The target is a carbonic anhydrase from Phascolarctobacterium. Its site combines a lysine-rich helix, a short strand and the end of the chain shown.

Target sequence: MATLLQEILTNNHEFLANNKCTKEISKYPQKKFALLTCMDTRLVELINKALGIHRGDAKIIQNAGTSLIGEMGETVKSLLLTIYVFDIKEIFIVGHYDCGVALTSSKDILHNMRSRGVSEQQLKLIEKDFQVWLDPYTDPAKNVLTVIKKLKANPFIPNDIPIHGLIIDPHTGKLDLLADGYKET

Starting nanobody (VHH) sequence: QVQLQESGGGLVQAGGSLRLSCAASGRTSSIEQTGWFRKAPGKEREFVAAIELKDGTTYYADSVKGRFAFSRDNAKNTVYLQMNSLKPEDTAVYYCVADTIVIVRPPRASYYDYWGQGTQVTVSS

Computed backbone of the complex, before any changes:
Amino acid sequence: MATLLQEILTNNHEFLANNKCTKEISKYPQKKFALLTCMDTRLVELINKALGIHRGDAKIIQNAGTSLIGEMGETVKSLLLTIYVFDIKEIFIVGHYDCGVALTSSKDILHNMRSRGVSEQQLKLIEKDFQVWLDPYTDPAKNVLTVIKKLKANPFIPNDIPIHGLIIDPHTGKLDLLADGYKET
Amino acid sequence: QVQLQESGGGLVQAGGSLRLSCAASGRTSSIEQTGWFRKAPGKEREFVAAIELKDGTTYYADSVKGRFAFSRDNAKNTVYLQMNSLKPEDTAVYYCVADTIVIVRPPRASYYDYWGQGTQVTVSS
């Protein structure tokens, strides 16, 4: 019985046998933008096609719910690197309809963690983090706008970087514009 | 922090006109968009109009297009909404709203961070 790891390694072997890739792709994104979007499985490949982007074009950050957690969390630090090290000129925040994070409460995840054996003492350590993040998150479009406002208020994000907000339909790939960052530069 | 103060509401007969004012104070340099929502009894808050403060672009709900128009006084940090050809169905509490980004599609009340206290507009038949 093949494990998932074995399947992946077999697929990689076939990929290398069928694909002669000798071209060097630059670490510097050709289209000079960073994308923050969701890790939703339905966005795999879809988001790239819907935005018309290919290997080498952009810096892509994917997380749960297209969220910023904390004032200087990992996502913000990743965006700072794209600006200061990788020369991006603009940022796109792309949420999606039917977002699973918008339907998940802190009680749901804590309950599931308990069912898998996480102790009550451990649950108390993380309870507030989930409450602050998940319980107010009900509208993915509102979240996109909130992320833009947080980034614009961040003193380390330059004022001349336009930040755009969009929302994608995970079934069709249709994009709706929520905020045009060029109107604020 | 931004504060918004509406004025100019009142009672008017159908076909009449009113001019609403929205004066902003506080950190007004951060405001990118100002607009109006209205709430009639038994109805949800409805988008009326918005103006982008940098370039003057305006947006109007279909129900008010051609009848309502923005103007502004940049020296006073005030926007005005001229409401002409008023109908009884325009009766509502009108709220000035503002935000630090330009919201393009389609504005929902929940998207705006700053709200005034509201001014009553009553249009009698």
């Amino acid at each position: 019985m093949a494990t998932l790891l074995q399947e992946i390694l077999t697929n990689n072997h076939e990929f290398l046998a069928n694909n002669k890739c000798t071209k060097e792709i630059s670490k510097y994104p050709q289209k000079k933008f960073a994308l923050l979007t969701c890790m939703d499985t339905r966005l795999v490949e879809l988001i790239n096609k819907a935005l018309g982007i290919h290997r080498g074009d952009a810096k892509i950050i994917q997380n749960a719910g297209t969220s910023l957690i904390g004032e200087m969390g990992e996502t913000v630090k990743s965006l700072l690197l794209t600006i200061y090290v990788f020369d991006i000129k603009e940022i796109f925040i792309v949420g999606h309809y039917d977002c699973g994070v918008a339907l998940t409460s802190s009680k749901d995840i804590l309950h599931n963690m308990r069912s898998r054996g996480v102790s009550e003492q451990q649950l108390k350590l993380i309870e507030k983090d989930f409450q602050v993040w998940l319980d107010p998150y009900t509208d993915p479009a509102k979240n996109v706008l909130t992320v833009i406002k947080k980034l614009k208020a961040n003193p380390f994000i330059p004022n001349d970087i336009p930040i755009h907000g969009l929302i994608i339909d995970p079934h069709t790939g249709k994009l709706d514009l929520l905020a045009d960052g060029y109107k604020e530069t | 922090q931004v504060q918004l103060q509406e004025s100019g509401g009142g009672l008017v007969q159908a076909g009449g006109s009113l001019r609403l004012s929205c004066a902003a104070s506080g950190r007004t340099s951060s405001i990118e968009q100002t607009g109006w929502f209205r709430k009639a009894p038994g109805k949800e808050r409805e988008f009326v109009a918005a103006i982008e403060l940098k370039d003057g672009t305006t947006y109007y709900a279909d129900s008010v297009k051609g009848r309502f128009a923005f103007s502004r006084d940049n020296a006073k940090n005030t926007v005005y909404l001229q409401m002409n050809s008023l109908k009884p169905e325009d009766t509502a509490v009108y709220y000035c709203v503002a935000d630090t980004i330009v919201i393009v599609r389609p504005p929902r009340a929940s998207y705006y961070d700053y709200w005034g206290q509201g001014t009553q507009v009553t249009v009698s038949s």

Numbering runs sequentially along each chain, without an antibody scheme. The binder's CDR3 loop covers the target's helix around Leu145 and Lys149 and its strand at Leu178, while CDR1 and CDR2 reach the end around Lys183 and Glu184. All structures here are computer models, and every outcome is predicted from them rather than measured. Substitutions are always in the binder, and each step modifies the running best, initially the starting design.

What does p.Ile101Phe/p.Tyr111Phe do? Ile101 nestles among target Leu145, Lys149, Lys152 and Glu184, while Tyr111 rests on target Lys142 and Leu145. The variant ranks far lower and cannot be placed reliably on the target. A ring may be too bulky at 101, though the substitutions are not tested separately.

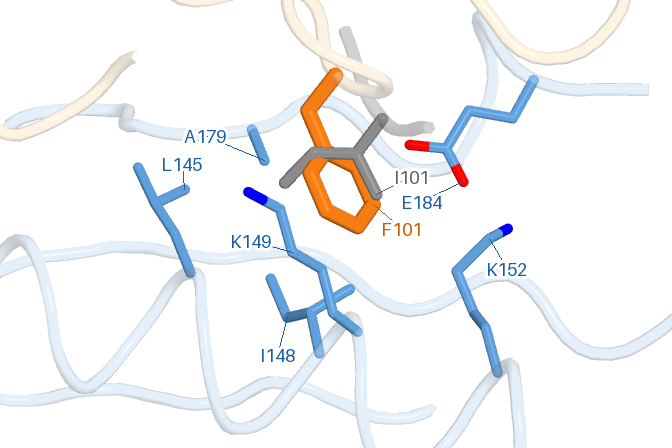
The p.Ile101Phe site near Leu145, Lys149 and Glu184, with the old side chain gray, the new one orange and target residues blue. Throughout, dashed lines are the polar contacts of just the one model drawn; only those that persist from model to model count as bonds in the text.

How does p.Val104His/p.Asp113Trp fare? Val104 pairs its backbone with target Leu178, and Asp113 forms a salt bridge with target Lys149. Predicted affinity falls steeply, and no dependable binding mode emerges. Losing the charge pair or accommodating larger rings could be responsible.

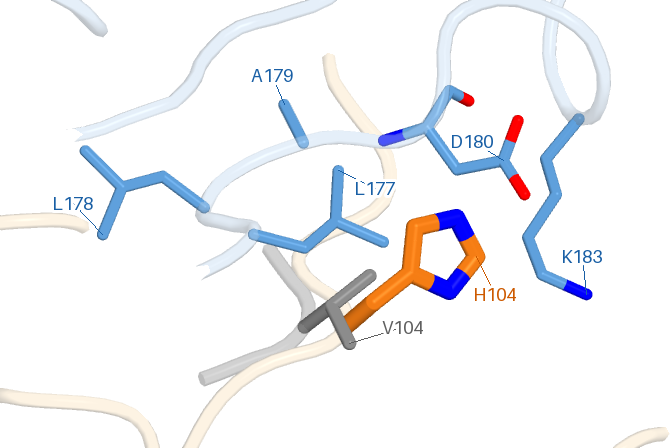
The p.Val104His substitution, overlaid on the earlier pose, near target Leu177 and Leu178.

What follows from p.Asp99Gln/p.Thr100Trp? Early in CDR3, Asp99 pairs with target Lys149, while Thr100 only grazes that lysine and Lys152. The design ranks much lower, its placement uncertain. Glutamine cannot supply the negative charge, and tryptophan may crowd the helix.

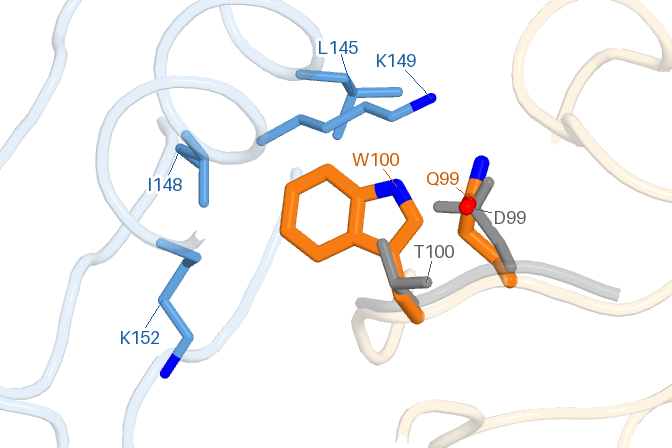
The p.Asp99Gln/p.Thr100Trp pair beside target Lys149 and Lys152.

Where does p.Ser110Tyr/p.Tyr111Phe lead? Ser110 hydrogen-bonds through its backbone to target Lys142, and Tyr111 does so to Lys149 while resting on Lys142 and Leu145. The variant ranks lower. Tyr110 adds a hydrogen bond to target Asp139, and Phe111 reaches target Ala141, so the contacts do not explain the decline.

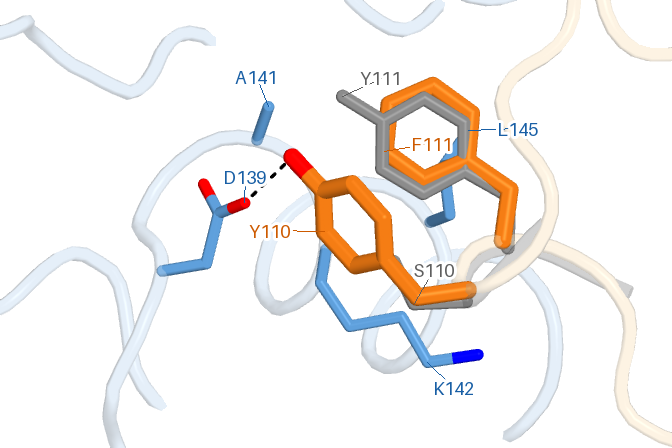
The p.Ser110Tyr/p.Tyr111Phe pair with target Asp139, Ala141, Lys142 and Leu145.

What is the effect of p.Val104Thr, where valine's backbone pairs with target Leu178? The ranking is about the same, and the starting design remains the running best. Threonine preserves the pairing and adds a side-chain hydrogen bond to the Leu178 backbone, which may merely repay the cost of taking its hydroxyl out of water.

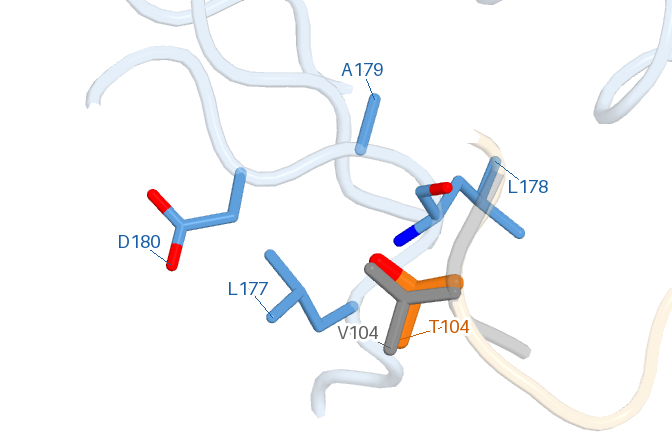
The p.Val104Thr site along target Leu177 to Asp180.

What happens with p.Lys54Arg/p.Thr100Pro? Lys54 in CDR2 hydrogen-bonds to the target backbone at Glu184 and Thr185, and Thr100 skims target Lys149 and Lys152. Predicted affinity rises, and both substitutions enter the running best. Arg54 bonds to the Glu184 backbone and lies against that residue, Pro100 settles on Lys149, and the binder's Ile101 now reaches target Ile148. Proline may steady the loop while arginine offers a broader surface, but neither can be credited alone.

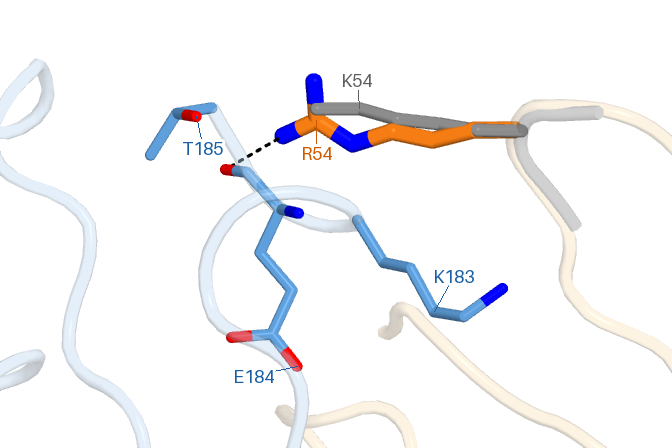
The p.Lys54Arg site beside target Lys183, Glu184 and Thr185.

How does p.Glu32Gln/p.Ser110Arg compare? Glu32 in CDR1 leans on target Glu184, and the Ser110 backbone bonds to target Lys142. This design ranks far lower. Gln32 keeps its contact and Arg110 gains a salt bridge to target Asp139, but the binder's Arg54 leaves Glu184 for the target's Thr185 backbone. That shift may outweigh the added charge pairing.

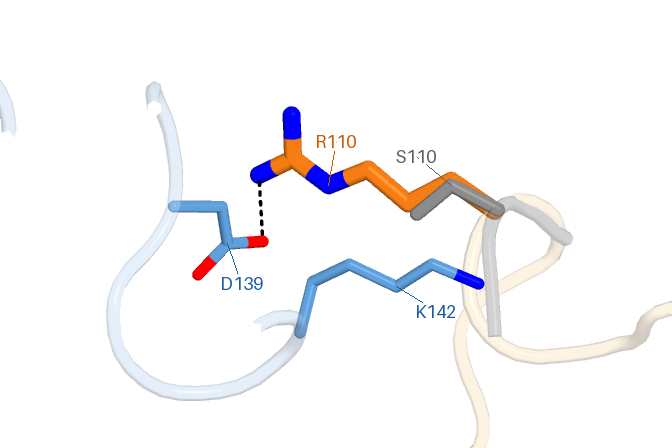
The p.Ser110Arg site near target Asp139 and Lys142.

What does p.Ile101His do on its own? The isoleucine sits among target Leu145, Ile148, Lys149, Lys152 and Glu184. Predicted affinity falls sharply, leaving no trustworthy model of the complex. A flat, polar ring probably suits this largely hydrocarbon-lined niche less well than a branched aliphatic chain.

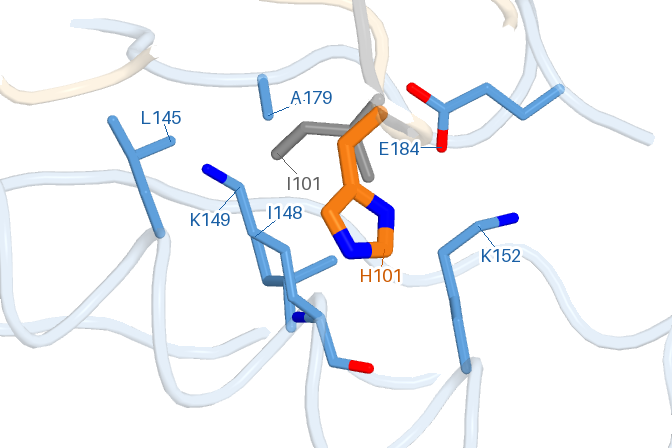
The p.Ile101His substitution, overlaid on the earlier pose, among target Leu145, Ile148 and Lys149.

What comes of p.Arg54Ser/p.Asp113Glu? Arg54 holds target Glu184, and Asp113 pairs with target Lys149. The result ranks much lower. Ser54 bonds to the target's Lys183 backbone instead, Glu113 hardly meets Lys149, and the binder's Ser110 loses its bond to target Lys142. Glutamate retains the charge without the salt bridge, suggesting that length matters at 113.

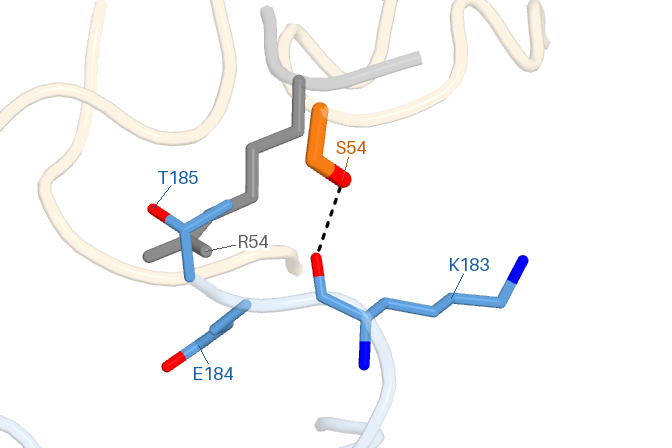
The p.Arg54Ser site next to target Lys183 and Glu184.

And what of p.Ile103Leu/p.Asp113Glu? Ile103 lies against target Leu145, while Asp113 bridges to target Lys149. Predicted affinity falls. Leu103 still meets Leu145, but Glu113 again gives up the salt bridge. That loss is the likelier cause, although altered branching at 103 could contribute.

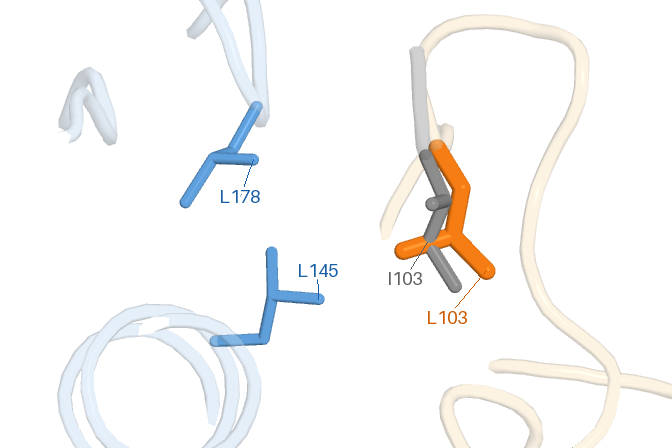
The p.Ile103Leu site with target Leu145 and Leu178.

How does the interface respond to p.Arg54Asn/p.Ser110Glu? Arg54 engages target Glu184, and Ser110 bonds to target Lys142. The variant ranks far lower, with no credible docking arrangement. Asparagine may lack the necessary reach, and glutamate at 110 could be repelled by target Asp139.

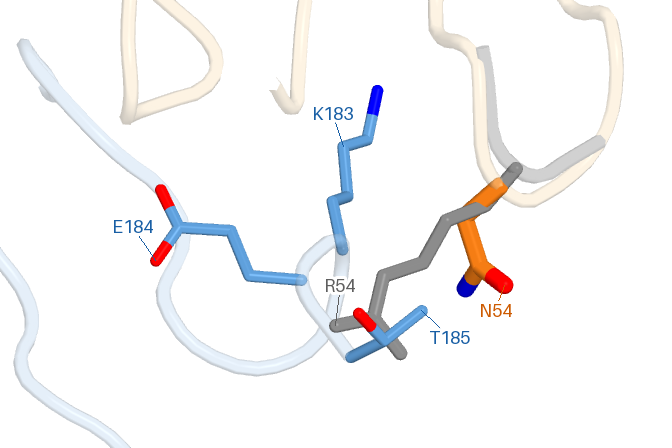
The p.Arg54Asn site facing target Lys183, Glu184 and Thr185.

What changes with p.Arg54Lys/p.Pro100Ser? Arg54 lies along target Glu184, and Pro100 rests on target Lys149. The design ranks lower. The restored lysine only brushes target Lys183 and Glu184, and serine scarcely reaches Lys149. This supports the value of the arginine and proline together, still without separating them.

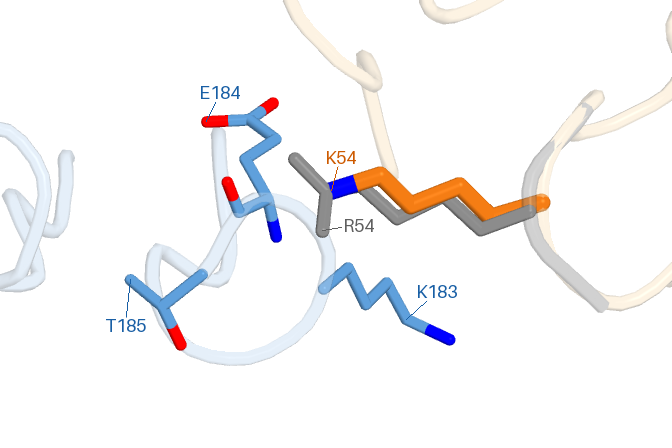
The p.Arg54Lys site alongside target Lys183 and Glu184.

Where does p.Ile101Phe/p.Arg105Thr land? Ile101 occupies its niche by target Leu145 and Ile148, while Arg105 in CDR3 now just skims target Leu177. Predicted affinity falls a long way, and the binding mode is unresolved. Phenylalanine at 101 has accompanied such a fall before, making it the chief suspect.

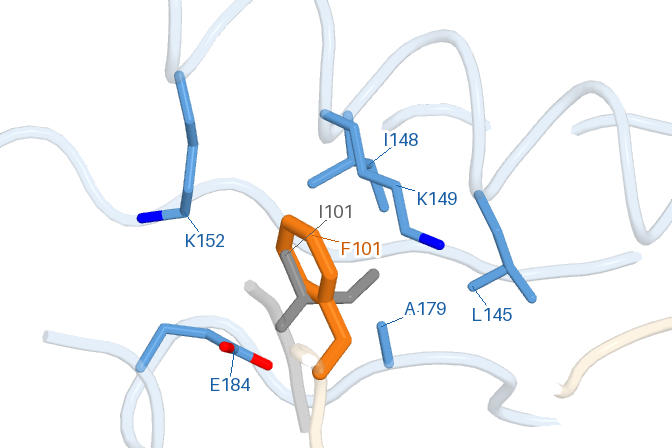
The p.Ile101Phe site amid target Leu145, Ile148, Lys149 and Lys152.

What about p.Thr57Ile, at a CDR2 position with no consistent target contact? Predicted affinity is essentially unchanged, and the substitution is not kept. Isoleucine only grazes target Lys183, probably too far out on the rim to matter.

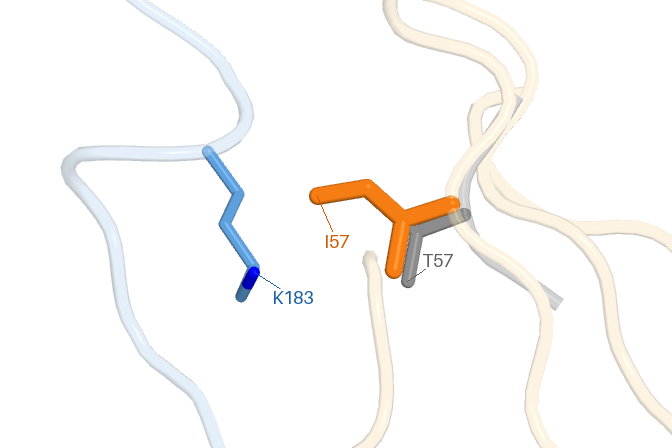
The p.Thr57Ile site near target Lys183.

What results from p.Arg105Ala, given arginine's marginal contact with target Leu177? The variant ranks higher and becomes the running best. Ala105 fits against target Leu178 and pairs backbone to backbone with it, while the binder's Val104 gains contact with target Lys183. Removing a long, charged side chain plausibly lets the loop lie closer along the strand.

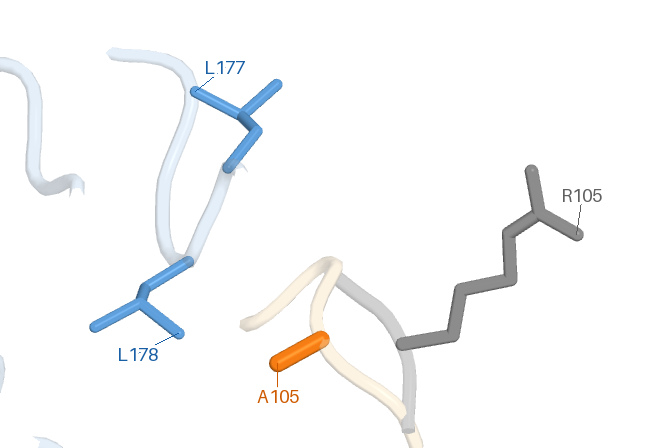
The p.Arg105Ala site beside target Leu177 and Leu178.

How does p.Ile101Arg play out? Isoleucine still contacts target Leu145, Ile148, Lys149, Lys152 and Glu184. The design ranks far lower and finds no convincing position on the target. Although Glu184 offers an opposite charge, a long cation is probably ill suited to a hydrophobic niche flanked by lysines.

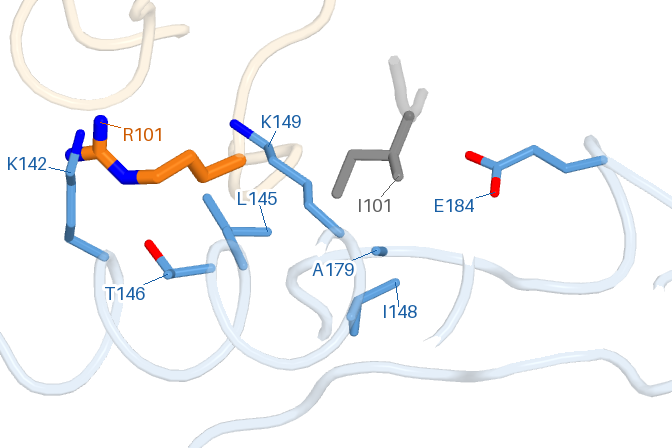
The p.Ile101Arg substitution, overlaid on the earlier pose, near target Leu145, Lys149 and Glu184.

What does p.Glu32Asn/p.Pro100Leu bring? Glu32 touches target Glu184, and Pro100 sits against target Lys149. There is a large fall in predicted affinity. Asn32 maintains its contact, whereas Leu100 has no lasting hold on the target. Losing proline's backbone constraint may be responsible, though both variants that replace Glu32 rank far lower, so that position could matter too.

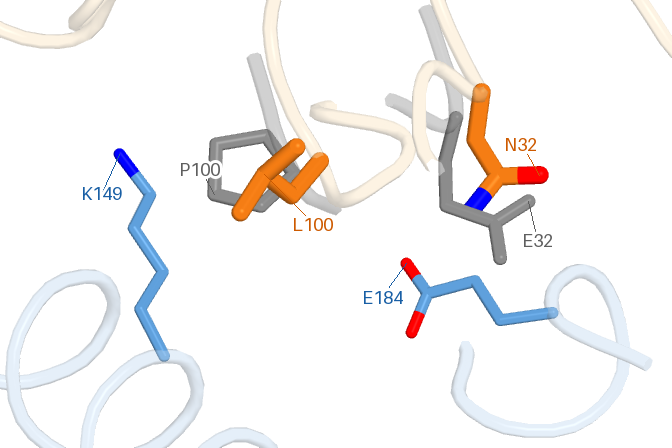
The p.Glu32Asn/p.Pro100Leu pair with target Lys149 and Glu184.

The overall best design carries p.Lys54Arg/p.Thr100Pro/p.Arg105Ala. It ranks far higher than the start, and its interface is predicted with confidence.

Final sequence: QVQLQESGGGLVQAGGSLRLSCAASGRTSSIEQTGWFRKAPGKEREFVAAIELRDGTTYYADSVKGRFAFSRDNAKNTVYLQMNSLKPEDTAVYYCVADPIVIVAPPRASYYDYWGQGTQVTVSS

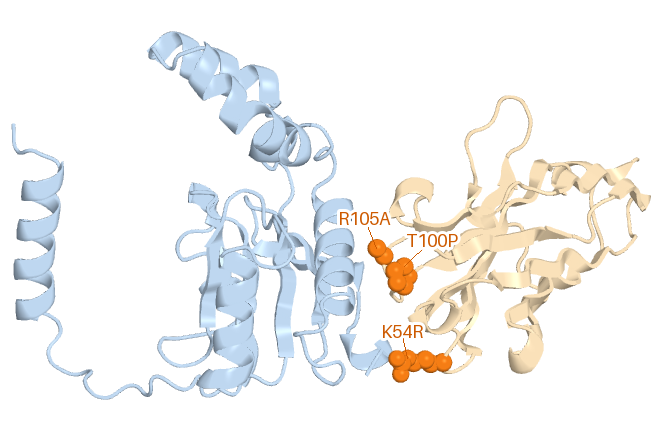
The whole final complex, with the target pale blue, the binder pale orange and side chains that differ from the start as orange spheres.

Against this target, the predictions favor a CDR3 that lays compact hydrophobic side chains on the helix. Binder Ile101 is central, fitting by target Leu145 and Ile148, with binder Ile103 and Tyr111 also covering Leu145. Short acidic side chains at binder positions 99 and 113 pair with target Lys149. Along the target's strand, backbone pairing with Leu178 appears to be what counts: valine and threonine serve about equally at binder position 104, and alanine is favored over arginine at 105. Binder Arg54, against target Glu184, and Pro100, against target Lys149, are favored as a pair.

The predictions argue most clearly against rings or positive charge at binder position 101. Less certainly, because these substitutions come paired with others, they discourage lengthening Asp113, neutralizing Asp99 or Glu32, shortening Arg54, replacing Pro100 and enlarging Ser110. An added hydrogen bond or salt bridge does not guarantee higher predicted affinity, so each is best judged by what happens across the rest of the interface.